The target is the bacterial divalent-cation tolerance protein CutA.

Target sequence: MPYVIILVTTSSKEEAEKIGETIVKEKLAASANIIPSIRSFFFWKTKFYDINEALVIFNTRAELWERVKTRITALHSYELPEIIALPIIAGSDKFFNWIEENTLSPSSVSFIPRDKKETGEDRG

Starting minibinder: GEVEEEIIEDVKEVVEEVMEIDDEERELIERMAEDFRNNYPKIAEEAGGGGELTDEDLQRIYDKFLFQLFDEIHKLREERQ

All the structures and effects described here come from computer prediction, not from measurement.

The first step pairs V18E with F67D, and predicted binding is sharply reduced. In the starting design, binder Val18 rests against target Glu26 and Lys27, and binder Phe67 against target Thr70 and Arg71. The variant cannot be placed with confidence. Both swaps put a carboxylate where a nonpolar group sat, which probably makes these spots costly to bury.

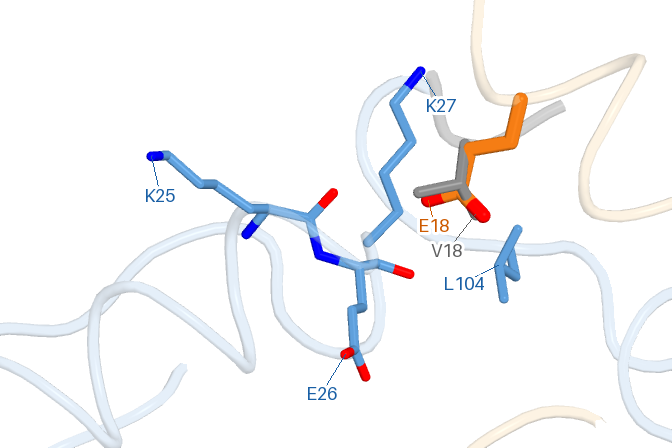
V18E beside target Lys25, Glu26, Lys27 and Leu104, with the old side chain gray, the new one orange and the target's residues blue. Dashes in these pictures mark polar contacts in a single prediction; the text counts only contacts that most of the models share.

V18I with F70Y is strongly disfavored by the calculation. The binder's Val18 and Phe70 both lean on target Glu26, and after the swaps no reliable complex emerges. An extra methyl and hydroxyl are small additions, so space here may be tight, though the contacts don't establish that.

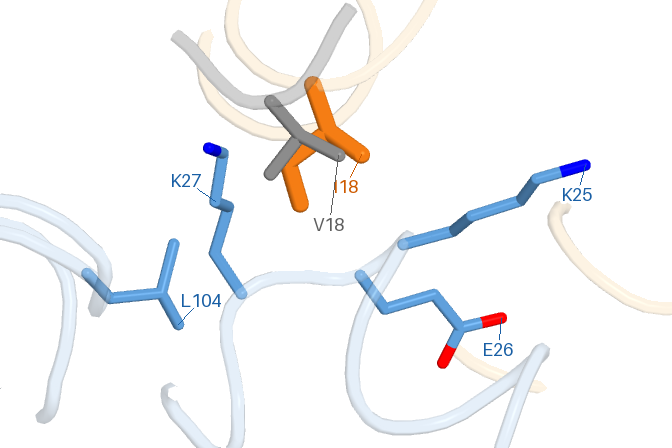
V18I near target Lys25, Glu26, Lys27 and Leu104.

With I7V and Q59F, predicted affinity decreases steeply. Binder Ile7 normally touches target Phe111, while binder Gln59 lies against target Ser110 and hydrogen-bonds to the Phe111 backbone. The variant's position is uncertain, but a phenylalanine side chain cannot supply that bond.

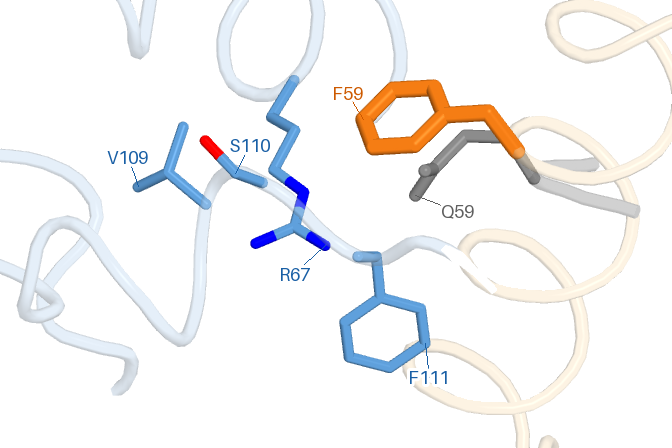
Q59F with target Arg67, Val109, Ser110 and Phe111.

The D10P and E78D variant is expected to be a much weaker binder. Binder Asp10 contacts target Phe111, whereas binder Glu78 only grazes target Lys18. No dependable binding mode is found. Proline lacks the backbone NH that a helix relies on, so it plausibly distorts the binder's first helix.

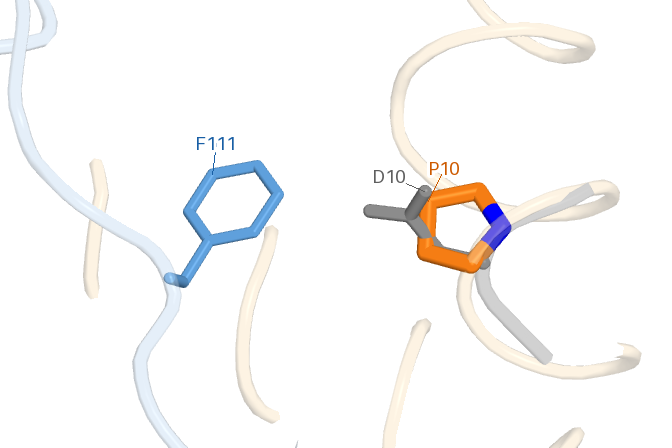
D10P next to target Phe111.

Next come E17M and L58F, and predicted binding is reduced. Binder Glu17 sits against target Leu104 and hydrogen-bonds to Ser105, including its backbone, and to Ser108. Methionine makes none of those bonds and just brushes Leu104 and Ser108. Binder Phe58 keeps the leucine's contact with target Phe111 and adds Pro113, while binder Asp10 loses Phe111. The missing hydrogen bonds seem to outweigh any new packing.

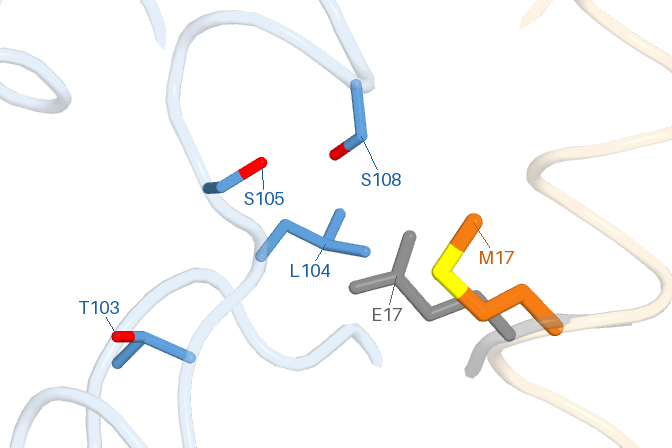
E17M among target Thr103, Leu104, Ser105 and Ser108.

Combining I7Y and F70R brings a large decrease in predicted affinity. The swaps replace the binder's nonpolar contacts with target Phe111 and Glu26, respectively, and leave no trustworthy pose. Arginine might look like a natural partner for Glu26, but it gives up a flat ring and brings positive charge near target Arg71. The bulk of tyrosine at 7 could equally be responsible.

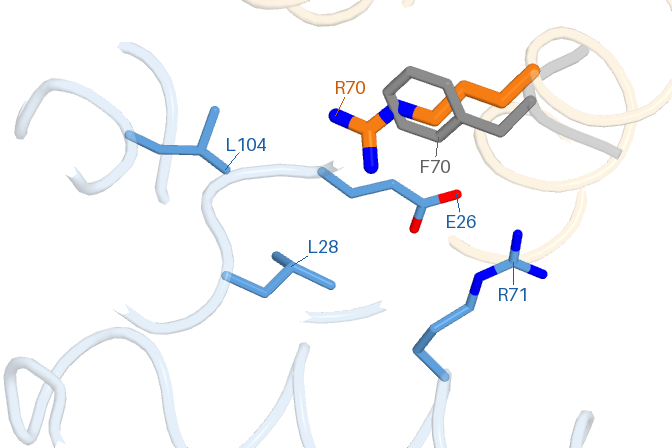
F70R near target Glu26, Leu28, Arg71 and Leu104.

The calculation disfavors Q59R with E78P. Binder Arg59 finds no stable partner, giving up the glutamine's contact with target Ser110 and its bond to the Phe111 backbone. Pro78 loses a marginal contact with target Lys18 and may disturb the binder's third helix. Binder Val3 and Leu58 also come away from Phe111, suggesting that this end of the interface loosens despite a new salt bridge from binder Glu6 to target Arg114.

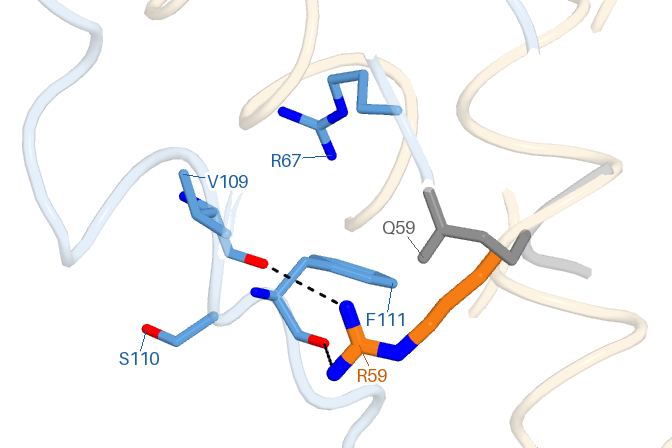
Q59R alongside target Arg67, Val109, Ser110 and Phe111.

For I7V with L53I, predicted binding is essentially unchanged, and the starting design remains the current lead. Binder Val7 still reaches target Phe111, although binder Val3 no longer does. Position 53, in a binder loop, has no lasting target contact with either side chain. Since valine is tolerated here, Q59F becomes the likelier cause of the earlier drop with I7V.

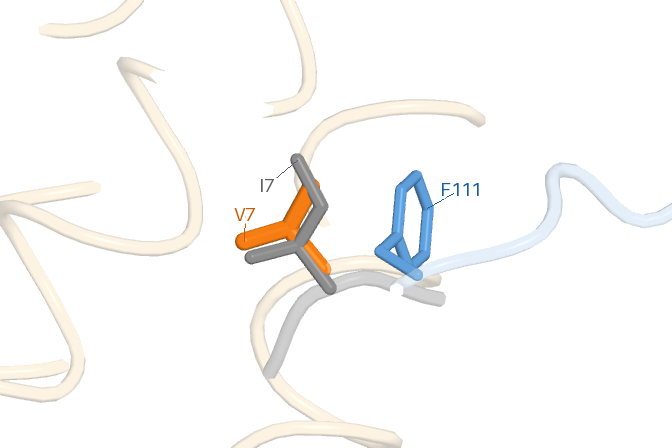
I7V against target Phe111.

The step with V3I and H74Y is favored by the calculation, and both swaps carry forward into the current lead. Binder Ile3 keeps the contact with target Phe111 and extends to Pro113. Binder Tyr74 hydrogen-bonds to target Glu26, as the histidine did, and also packs against it. Each swap adds surface while preserving an existing interaction, a plausible source of the gain, though their shares can't be separated.

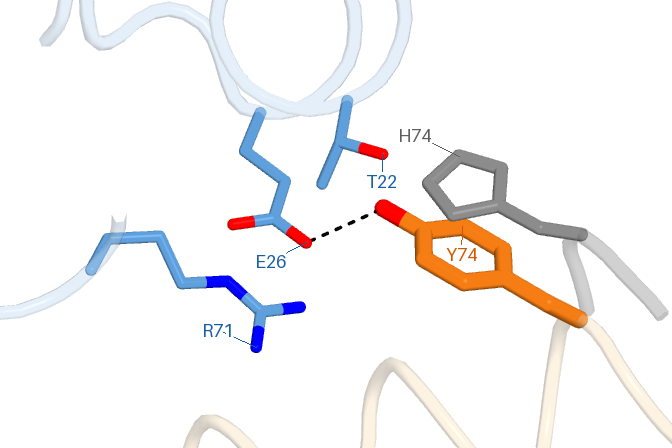
H74Y with target Thr22, Glu26 and Arg71.

Adding E2H and I7W gives what is expected to be a weaker binder. Binder position 2 has no consistent target contact before or after. Binder Trp7 trades the isoleucine's packing on target Phe111 for a hydrogen bond to its backbone. Binder Ile3 and Glu6 lose their packing there too, so the large indole appears to crowd out its neighbors.

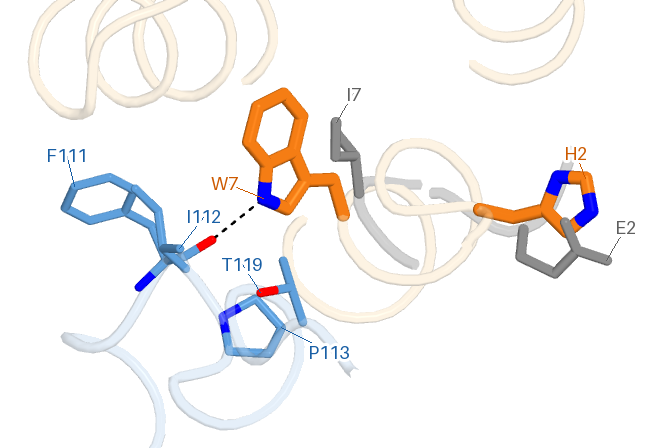
I7W and E2H near target Phe111, Ile112, Pro113 and Thr119.

With D10Y and Y62V, predicted affinity increases greatly, and this variant becomes the current lead. Where binder Asp10 touched only target Phe111, Tyr10 lies across Ser108, Ser110 and Phe111 and hydrogen-bonds to Arg67 and the Ser108 backbone. A ring tipped with a hydroxyl suits this mix of nonpolar and polar surface. Binder Val62 retains the contact with Phe111, and its smaller size may make room for the new ring. Binder Gln59 and Phe67 also gain packing, on target Phe111 and Arg67 respectively.

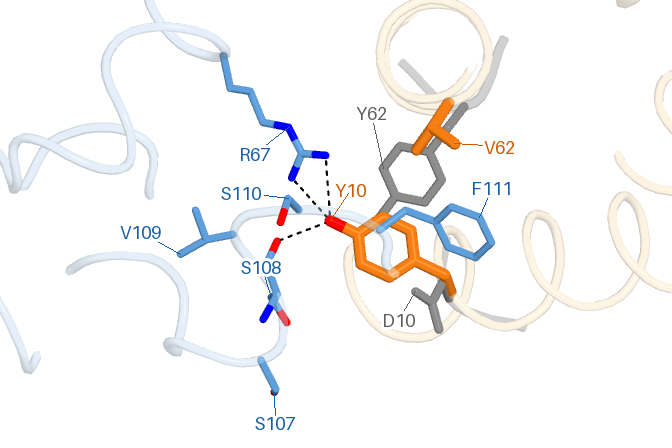
D10Y and Y62V with target Arg67 and the stretch from Ser107 to Phe111.

Y10D together with F67S is heavily disfavored by the calculation. Binder Asp10 keeps only the contact with target Phe111, losing both of the tyrosine's hydrogen bonds. Binder Phe67 spanned target Arg67, Thr70 and Arg71, but serine reaches only Arg71. Two broad contacts shrink at once, and both probably contribute.

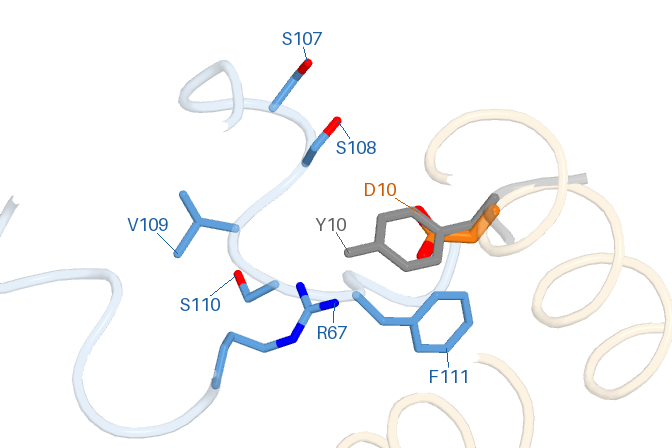
Y10D facing target Arg67 and Ser107 through Phe111.

Predicted affinity decreases with E17M and L58V. Binder Met17 touches target Ser108 but again forfeits the hydrogen bonds to the two serines. Binder Val58 holds on to target Phe111 but not Pro113, which binder Ile3 also loses. E17M has now fared poorly alongside both a larger and a smaller residue at 58, which points to the value of the glutamate without isolating it.

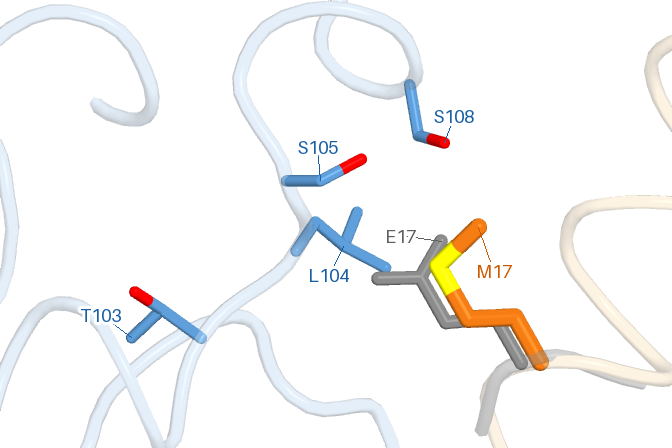
E17M beside target Thr103, Leu104, Ser105 and Ser108.

When Q59R is paired with F70V, predicted binding is reduced. Binder Arg59 forms a salt bridge with target Glu66 but abandons Phe111 and its backbone. Binder Val70 makes only glancing contact with target Glu26, where the phenylalanine packed, and binder Tyr74 loses its packing there as well. The new charge pair apparently cannot make up for these losses.

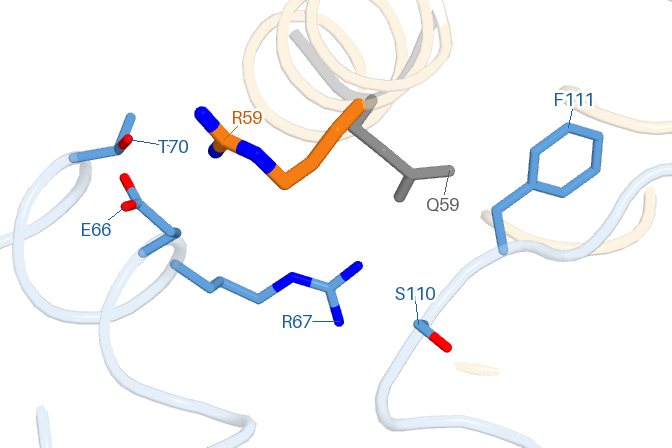
Q59R with target Glu66, Arg67, Thr70, Ser110 and Phe111.

D63K with L66A is expected to make a far weaker binder. In the current lead, binder Asp63 forms a salt bridge with target Arg67, which binder Leu66 scarcely touches. The variant has no well-defined pose. Lysine would turn attraction into repulsion, the most obvious explanation, though alanine at 66 might also destabilize the binder's own fold.

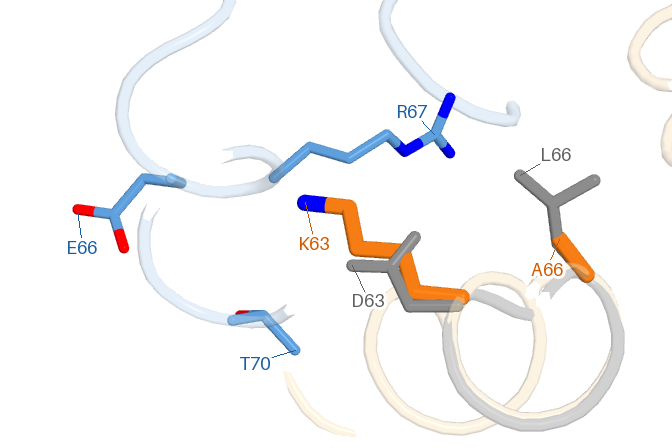
D63K and L66A, laid onto the earlier design's pose, near target Glu66, Arg67 and Thr70.

The Y10Q and R60A step is disfavored by the calculation. Binder Gln10 hydrogen-bonds to the backbone of target Ser107 and Ser110 and still touches Phe111, but lacks the tyrosine's bond to Arg67 and its packing on Ser108 and Ser110. Binder position 60 has no persistent target contact either way, so the loss probably comes from position 10. Hydrogen bonds alone don't seem to replace the ring.

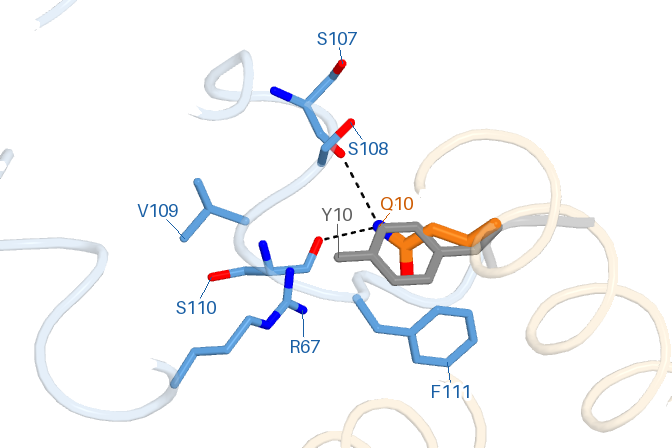
Y10Q near target Arg67 and Ser107 through Phe111.

With Y10D and F67W, predicted binding is drastically reduced. The binder gives up Tyr10's network around target Arg67 and Ser108, and alters the ring lying on Arg67, Thr70 and Arg71. The complex can no longer be modelled with confidence. Tryptophan may be too large, but Y10D also appeared in an earlier steep drop and could account for much of this one.

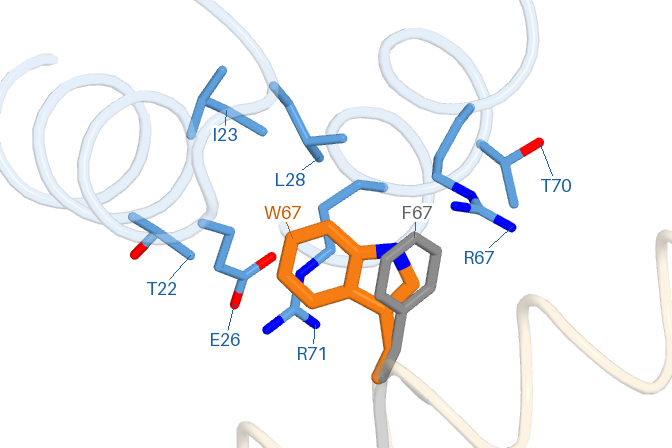
F67W, laid onto the earlier design's pose, among target Thr22, Ile23, Glu26, Leu28, Arg67, Thr70 and Arg71.

The best design overall carries V3I, D10Y, Y62V and H74Y. It has a confidently modelled interface and is expected to be a much stronger binder than the starting design.

Final sequence: GEIEEEIIEYVKEVVEEVMEIDDEERELIERMAEDFRNNYPKIAEEAGGGGELTDEDLQRIVDKFLFQLFDEIYKLREERQ

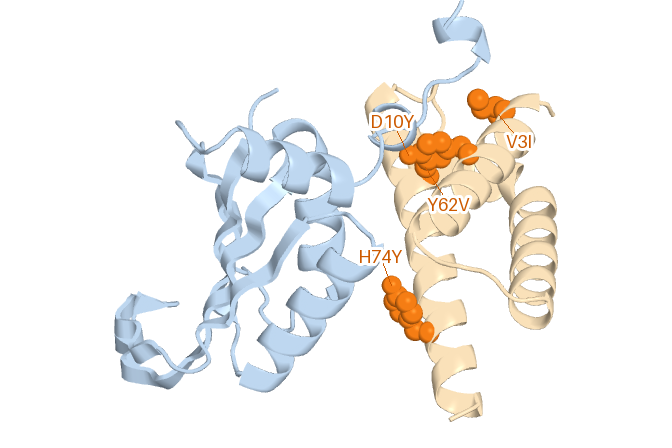
The final complex, with the target pale blue, the binder pale orange and the side chains that differ from the start as orange spheres.

For this target, the predictions favor a binder that surrounds target Phe111 with modest aliphatic side chains: Ile3, Ile7 or Val7, Leu58 and Val62. Beside that cluster, they prefer tyrosine at binder position 10, in combination with Val62, to provide both packing and hydrogen bonds. They also favor keeping binder Gln59 for the Phe111 backbone and binder Glu17 for target Ser105 and Ser108.

Along the target's helices, the preferred binder has Phe67 against Arg67, Thr70 and Arg71, with Asp63 and Asp71 pairing with the two arginines. Binder Val18, Phe70 and Tyr74 cover target Glu26.

The predictions argue against large aromatics at binder position 7, replacing Glu17 or Gln59, positive charge at 63, and proline within the helices. Even conservative swaps at 18 and 70 look risky. Because every swap was made as part of a pair, these preferences are firmest where several variants agree, as at positions 10, 17 and 59.